# Reading an antibody interface with an XRE-family regulator

Target, an XRE-family transcriptional regulator from Hyphomicrobiales: MFCTRMDILEQLAFNLRRIRVANGISQDELALMSNVERAYVGHIERGKKNPTVITLDKLATALNCHIADFFAEIEEESENPTLPRGRKGNGEKGLR

Starting antibody Fv: VH: EVQLVESGAEVKKPGSSVKVSCKASGYTFNKYHIHWVRQAPGQGLEWMGGITPRFDKTRYAQKFQGRVTITADESTSTAYMELSSLRSEDTAVYYCARGLPGYQVTMAVWGQGTTVTVSS VL: QSALTQPASVSGSLGQSVTISCTGTSSDVGYGEFVSWYQQHPGKAPNLMIYEKKRASGVSNRFSGSKSGNTASLTISGLQAEDEADYYCSSLDDYFLVVFGGGTKLTVL

Backbone model:
Amino acid sequence: MFCTRMDILEQLAFNLRRIRVANGISQDELALMSNVERAYVGHIERGKKNPTVITLDKLATALNCHIADFFAEIEEESENPTLPRGRKGNGEKGLR
Amino acid sequence: EVQLVESGAEVKKPGSSVKVSCKASGYTFNKYHIHWVRQAPGQGLEWMGGITPRFDKTRYAQKFQGRVTITADESTSTAYMELSSLRSEDTAVYYCARGLPGYQVTMAVWGQGTTVTVSS
Amino acid sequence: QSALTQPASVSGSLGQSVTISCTGTSSDVGYGEFVSWYQQHPGKAPNLMIYEKKRASGVSNRFSGSKSGNTASLTISGLQAEDEADYYCSSLDDYFLVVFGGGTKLTVL
Repeated sequence: MFCTRMDILEQLAFNLRRIRVANGISQDELALMSNVERAYVGHIERGKKNPTVITLDKLATALNCHIADFFAEIEEESENPTLPRGRKGNGEKGLR
Repeated sequence: EVQLVESGAEVKKPGSSVKVSCKASGYTFNKYHIHWVRQAPGQGLEWMGGITPRFDKTRYAQKFQGRVTITADESTSTAYMELSSLRSEDTAVYYCARGLPGYQVTMAVWGQGTTVTVSS
Repeated sequence: QSALTQPASVSGSLGQSVTISCTGTSSDVGYGEFVSWYQQHPGKAPNLMIYEKKRASGVSNRFSGSKSGNTASLTISGLQAEDEADYYCSSLDDYFLVVFGGGTKLTVL
């Protein structure tokens, strides 16, 4: 049984990437739509930055979601989390 | 209350084009993606493409790239799908569908479908 | 574009459970996180049942989605006659484009 909270920046990174992909958009597109720097979006998704509430609000507006969705609990009981996949500097393949 | 109402059935000849409309009501039109999905008789669902109206950003399935054009008119809350160079295998029901908040690739609200028949 | 493979048909008896599989060739980012399930009765538009791990509004808790590796599953418990329909999974390919599975006809015996 796991009761340990995930690191908050790791939780944000995982949820931001998940919601962005669920919107079908790239990191570059999200940056453009939210008026957040391209590199900064990538850093958040790799768990490397602690963004301001204002930055999170810009991202949520662009993604048509609630800011609270970035902190949704990650289910770990049936599978180990493998996200974020911060292995690549500009994010995921796909919508590049 | 949320509704997507599509234009009426069409009969087309091979080589022509068809443009199907999808009138949205009951929500803020430009905040949601609109998808186009078709279904040939007795066949499965096939995603054709979609649009993010706020940014006029379109995506097309590779199979339809070059033949499909998806547009949106925010002033009338209407999306359009135009398929060119029609063939008999394009005979299908064409659906528009709206995304979900936060899950825009998921199709939560569907139009009633538009039957397009392509025959010689 | 990645293919999603579903069995052509499945069957189950009233009151029993059935599972419909959806298998991708998944090396793409969107698969597994964004599998959605749609139900379609004859002559009607599809109806969203499951997205990710969530039930769409108004969907019975008899419907549940799960994933293991490259395979997503829709499980329907307590089968009822009205569950007889076609079921489609969908996900994203490597380019974040939507793909549908081929569909599964569920017959309730």

Antibody residues carry H: or L: for the heavy or light chain and are numbered sequentially along each chain. Target residues have no prefix.

The site centres on a target helix bearing R18, V21, A22 and N23, and on the following loop at G24. CDR-H3 hydrogen-bonds to the backbone of A22, hydrophobic light-chain residues gather around V21, and CDR-H2 reaches E29 and M33. All structures and outcomes here are computed, and none has been checked by experiment. Each candidate is built on the running best, initially the starting antibody, and compared with it.

## The light-chain loops

L:F96, in CDR-L3, rests against V21, G24, G94 and L95. What is the net effect of L:F96R on binding?

A large net loss is predicted, and the mutation is dropped. The complex cannot be modelled reliably, so there are no new contacts to read. A long, charged side chain probably suits this largely nonpolar patch poorly.

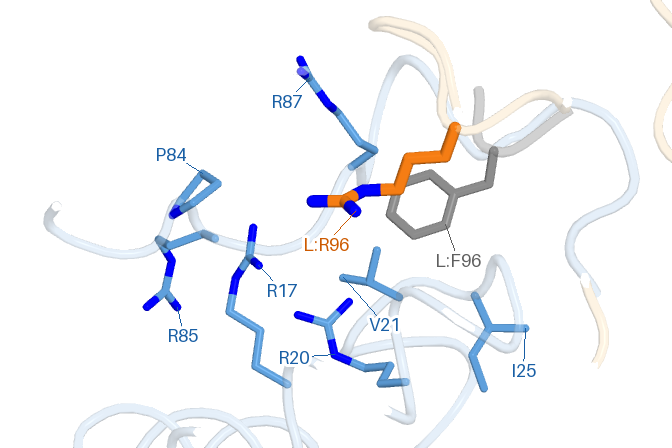
L:F96R, with the old side chain gray, the new one orange and target residues, including R20, V21 and I25, blue. Each close-up shows one of several predicted models, with close polar atoms joined by dashes; the discussion ignores those that don't recur across predictions.

L:D94, in the same loop, shares a backbone hydrogen bond with target G94. If we introduce L:D94S, should we expect the binder to improve?

No, expect no meaningful change, so the aspartate stays. The pose shifts and serine finds no lasting partner, which suggests that the original bond contributes little.

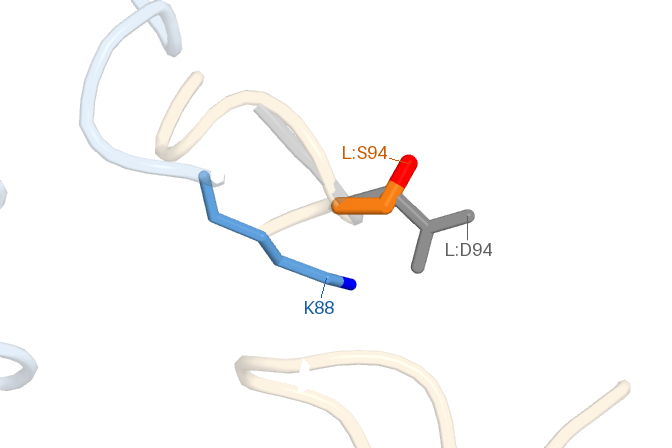
L:D94S near target K88, with the old binder laid onto the new pose.

L:F96 therefore still lies against V21, G24, G94 and L95. Does L:F96L reduce how well the binder holds onto the target?

No, the predicted hold becomes firmer, and this candidate becomes the running best. In a shifted pose, leucine meets G24, I25 and G86, while L:E52 stops packing against R18. Unlike arginine, leucine keeps the position nonpolar, and it may fit the target loop more easily than a rigid ring does.

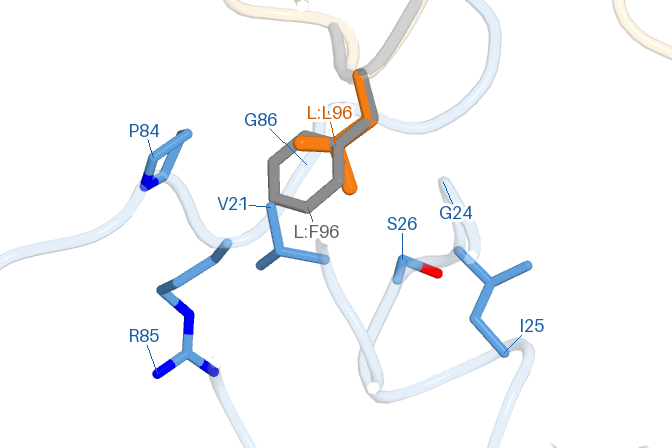
L:F96L near target V21, G24, I25 and G86, with the old binder laid onto the new pose.

L:F34, in CDR-L1, covers R18, V21 and A22. L:F34Y: keep or toss, binding-wise?

Either, since predicted binding is about the same, and phenylalanine stays. Tyrosine covers the same residues, although the pose moves and L:L96 picks up target L95. The shared aromatic ring seems to do the work, with little help from the hydroxyl.

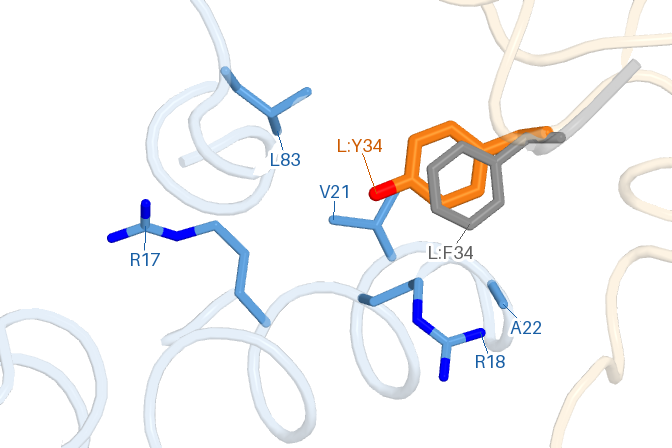
L:F34Y beside target R18, V21 and A22.

## CDR-H3 along the helix

H:Y103 hydrogen-bonds to R18 and leans on A22. Is it true that H:Y103N would impair recognition of the target?

Not true; recognition is predicted to improve greatly, and the mutation joins the running best. Asparagine keeps the A22 contact in an altered pose but gives up the bond to R18. The contacts alone do not explain the gain. Possibly, removing the bulky ring lets the loop settle more comfortably against the helix.

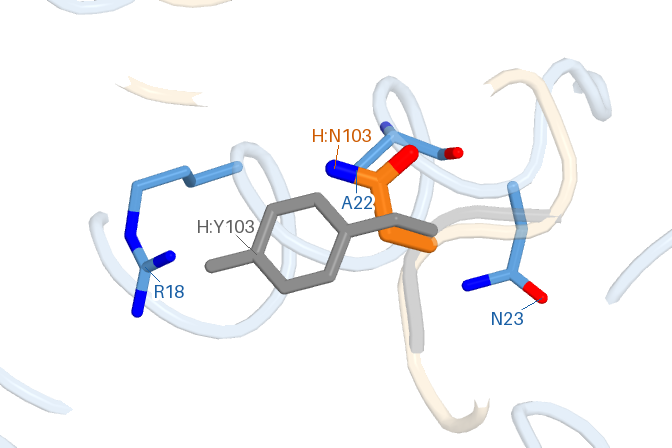
H:Y103N beside target R18, A22 and N23.

Next door, H:G102 uses its backbone to hydrogen-bond with N23 and N64. Is binding to the target enhanced by H:G102L?

Yes, modelled binding is enhanced, and leucine is carried forward. Those bonds give way to packing against I19 and D69. As the pose adjusts, H:H33 meets N23, H:F55 meets A62, and H:R54 hydrogen-bonds to the backbone of T61. Leucine probably fills space that glycine leaves empty, though the contacts gained elsewhere may also help.

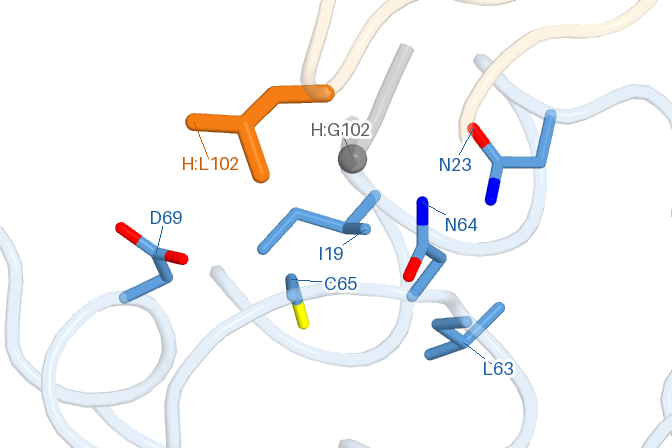
H:G102L among target I19, N23, N64 and D69.

H:V105 makes a backbone hydrogen bond with A22 and nestles against A22 and N23. What is the net effect on binding when the running best receives H:V105H?

A net loss is predicted, so valine stays. Histidine preserves both interactions with A22 but loses N23, and H:N103 comes away from A22. The larger, more polar ring may disturb the fit of the loop.

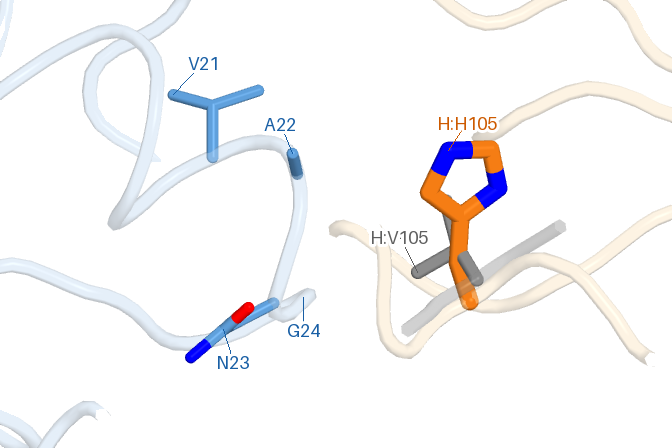
H:V105H beside target V21, A22, N23 and G24.

## The light-chain rim and CDR-H3

L:G30, in CDR-L1, only grazes P84. If we introduce L:G30R, should we expect an improvement?

No, expect much the same binding, and glycine remains. Arginine does lie against P84, but extra contact with this stretch near the target's C-terminus appears to be worth little.

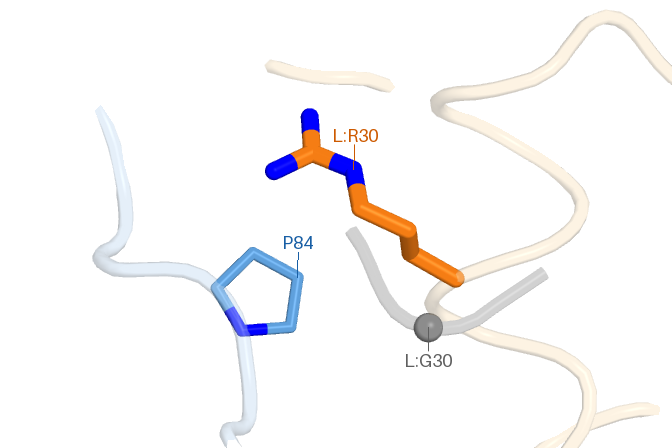
L:G30R beside target P84.

In the running best, L:D94 of CDR-L3 just brushes R87. Does L:D94Q loosen the binder's hold?

No, the computed hold is essentially unaffected, and the mutation is set aside. Glutamine has no consistent partner. The pose changes, separating H:R54 from T61, L:F34 from target L83 and L:L96 from G86, which suggests that these contacts are dispensable.

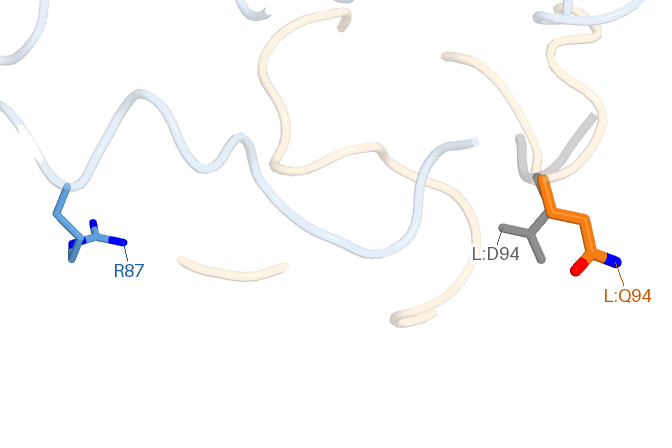
L:D94Q near target R87.

Back in CDR-H3, H:L102 presses against I19 and D69. H:L102S: keep or toss?

Toss; predicted binding worsens. Serine recovers the backbone bond to N64 and adds a hydrogen bond to D69, while H:R59 gains contact with I25, but the packing against I19 is gone. Glycine and serine both bond to N64 and both trail leucine, so nonpolar bulk seems more valuable here. Hydrogen bonds often bring little net benefit because their partners must first give up bonds to water.

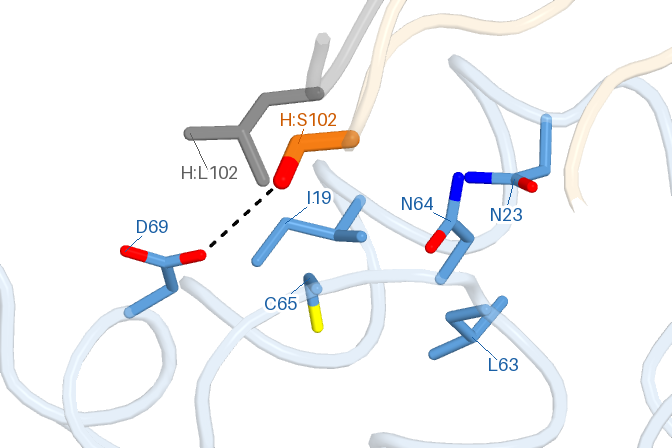
H:L102S among target I19, N64, C65 and D69.

## CDR-H2 and CDR-H3

H:T52, in CDR-H2, has no persistent contact with the target. Is it true that H:T52I would impair recognition?

Not true; recognition is expected to improve, and this candidate becomes the running best. Isoleucine lightly touches I25 and M33, the pose shifts, and L:F34 leaves target L83. A nonpolar side chain plausibly suits these hydrophobic neighbours better than threonine does, although such faint contacts are only a partial explanation.

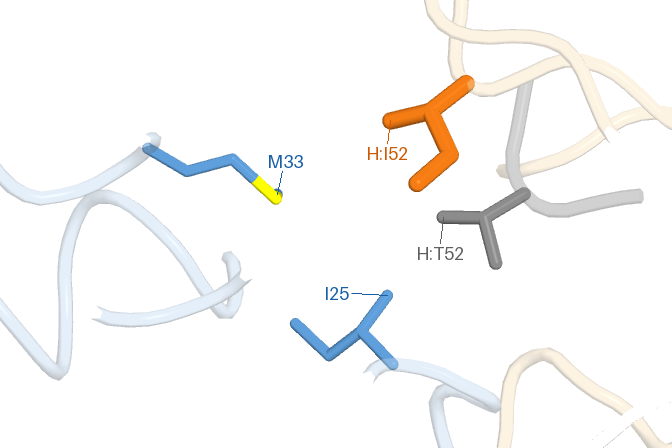
H:T52I near target I25 and M33.

H:R54, further along that loop, donates a hydrogen bond to the backbone of T61. Is binding enhanced by H:R54E?

No, predicted binding is essentially unaltered, and arginine stays. Glutamate makes no stable contact, while the backbone of H:Q104 gains a hydrogen bond to N23 in the adjusted pose. Either the T61 bond matters little or the new bond offsets its loss.

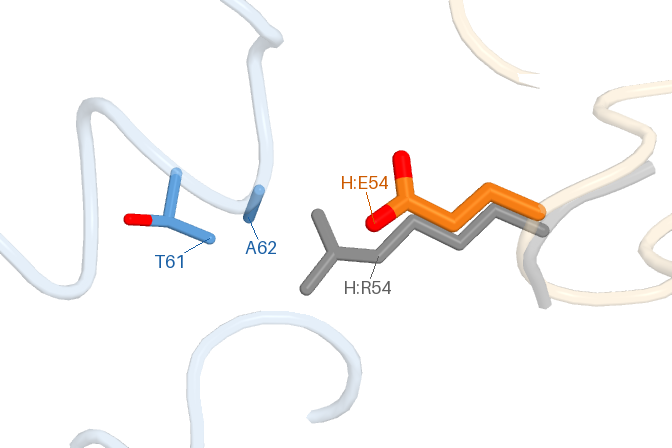
H:R54E near target T61 and A62.

In CDR-H3, H:V105 still bonds to the backbone of A22 and sits against A22 and N23. What is the net effect of H:V105L?

The prediction is a net loss in binding, so valine is retained. Leucine keeps the backbone bond, but its packing moves to N23 and G24. The shifted pose brings H:I52 against I25 and L:F34 against target L83, yet H:N103 loses A22, just as it does with histidine at this position. Since a polar and a nonpolar replacement both fare worse, size or shape is the likely problem.

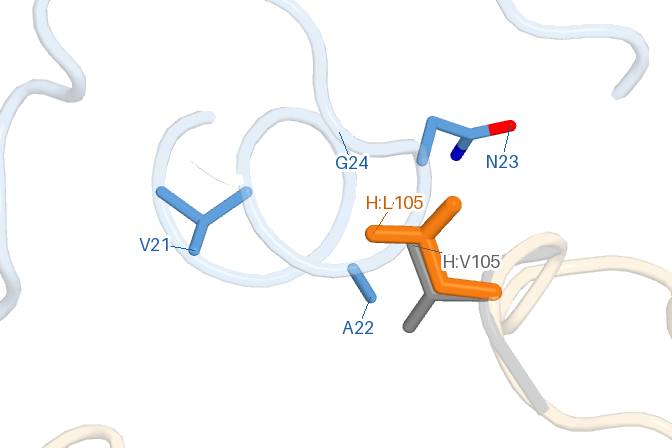
H:V105L near target A22, N23 and G24, with the old binder laid onto the new pose.

## The flanks at CDR-L1 and CDR-H2

L:V29, in CDR-L1, has no regular partner on the target. If we introduce L:V29L, should we expect a better binder?

No, expect no real change, and valine stays. The pose moves, but leucine also fails to engage the target, so its extra carbon apparently adds nothing.

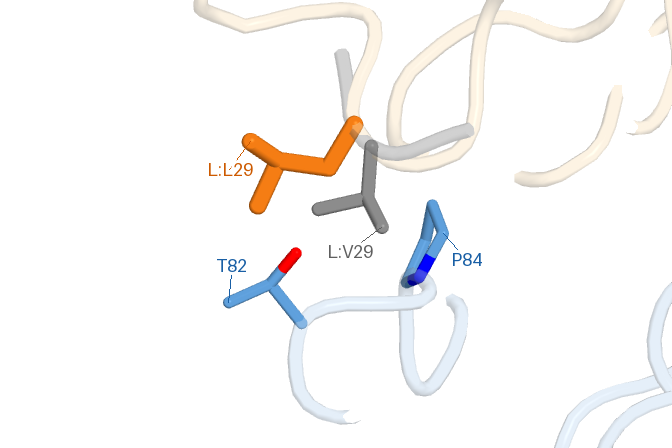
L:V29L near target T82 and P84, with the old binder laid onto the new pose.

H:F55, in CDR-H2, spans M33 and A62. Does H:F55V reduce how well the binder holds on?

Yes, the modelled hold is reduced, so phenylalanine is kept. Valine still touches M33 but no longer reaches A62. Being hydrophobic seems insufficient here without the reach of the ring.

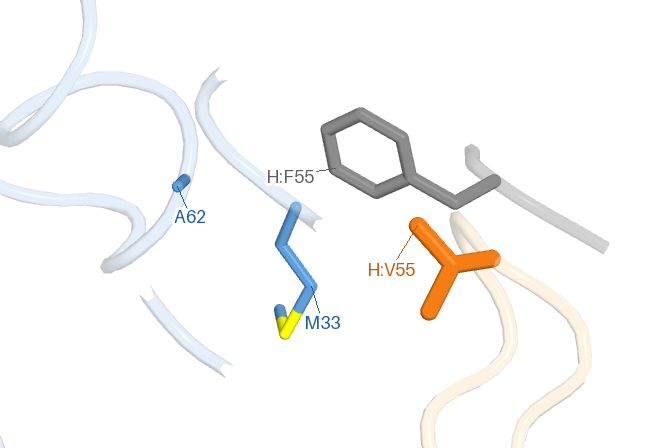
H:F55V beside target M33 and A62.

L:V29 remains without a lasting target contact. L:V29I: keep or toss, binding-wise?

Either; predicted binding hardly changes, and the running best stands. Although the pose shifts, isoleucine finds no steady partner, which probably explains the indifference.

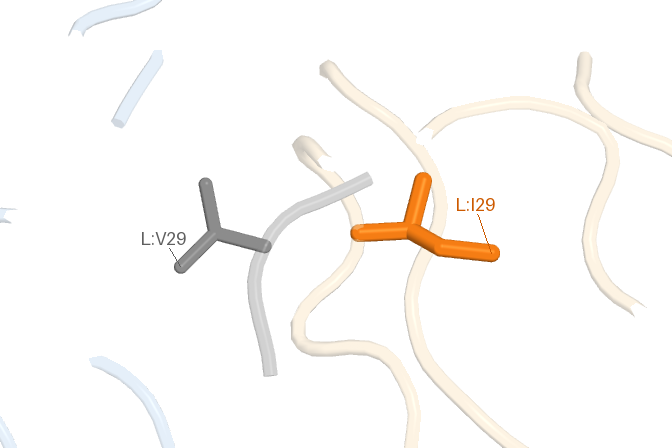
L:V29I, with the old binder laid onto the new pose and no target residue close enough to draw.

L:V29N puts a polar amide in place of that same unengaged valine. Is it true that this would impair recognition?

Not true; predicted recognition stays steady, and valine remains. Asparagine reaches P84, but as with L:G30R, touching that proline brings no evident benefit.

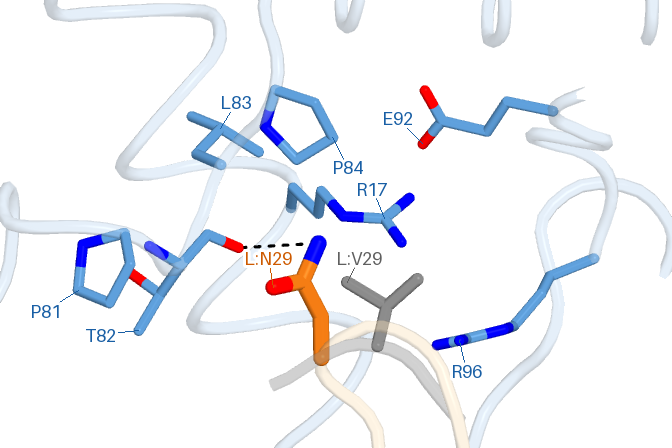
L:V29N near target T82, L83 and P84.

## The interface as a whole

The overall best carries L:F96L + H:Y103N + H:G102L + H:T52I. It is predicted to bind far better than the starting antibody, and its interface is modelled with confidence.

Its sequence: VH: EVQLVESGAEVKKPGSSVKVSCKASGYTFNKYHIHWVRQAPGQGLEWMGGIIPRFDKTRYAQKFQGRVTITADESTSTAYMELSSLRSEDTAVYYCARGLPLNQVTMAVWGQGTTVTVSS VL: QSALTQPASVSGSLGQSVTISCTGTSSDVGYGEFVSWYQQHPGKAPNLMIYEKKRASGVSNRFSGSKSGNTASLTISGLQAEDEADYYCSSLDDYLLVVFGGGTKLTVL

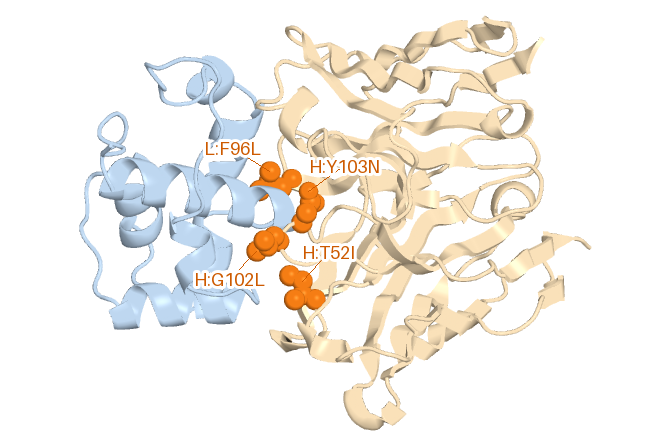
The whole final complex, with the target pale blue, the binder pale orange and the side chains that differ from the start as orange spheres.

The predictions favor a CDR-H3 fitted closely around A22 and N23, with the backbones of H:Q104 and H:V105 bonded to A22. They prefer nonpolar bulk at H:102, where leucine meets I19, C65 and D69, a modest asparagine at H:103 and a compact valine at H:105.

On either side, they favor hydrophobic side chains of suitable shape: leucine at L:96 against G24 and I25, isoleucine at H:52 near I25 and M33, and phenylalanine at H:55 across M33 and A62. Phenylalanine and tyrosine serve equally at L:34. The final model also has salt bridges from H:K57 and H:R59 to E29 and from L:E52 to R18, though no candidate mutates those residues.

The choices to avoid, by these predictions, are arginine at L:96, glycine or serine at H:102, tyrosine at H:103, a larger side chain at H:105 and a short one at H:55. The mutations tried at L:29, L:30, L:94 and H:54 make little difference, so close fit around the central helix and its neighbouring hydrophobic patches appears to count for more than added contacts at the rim.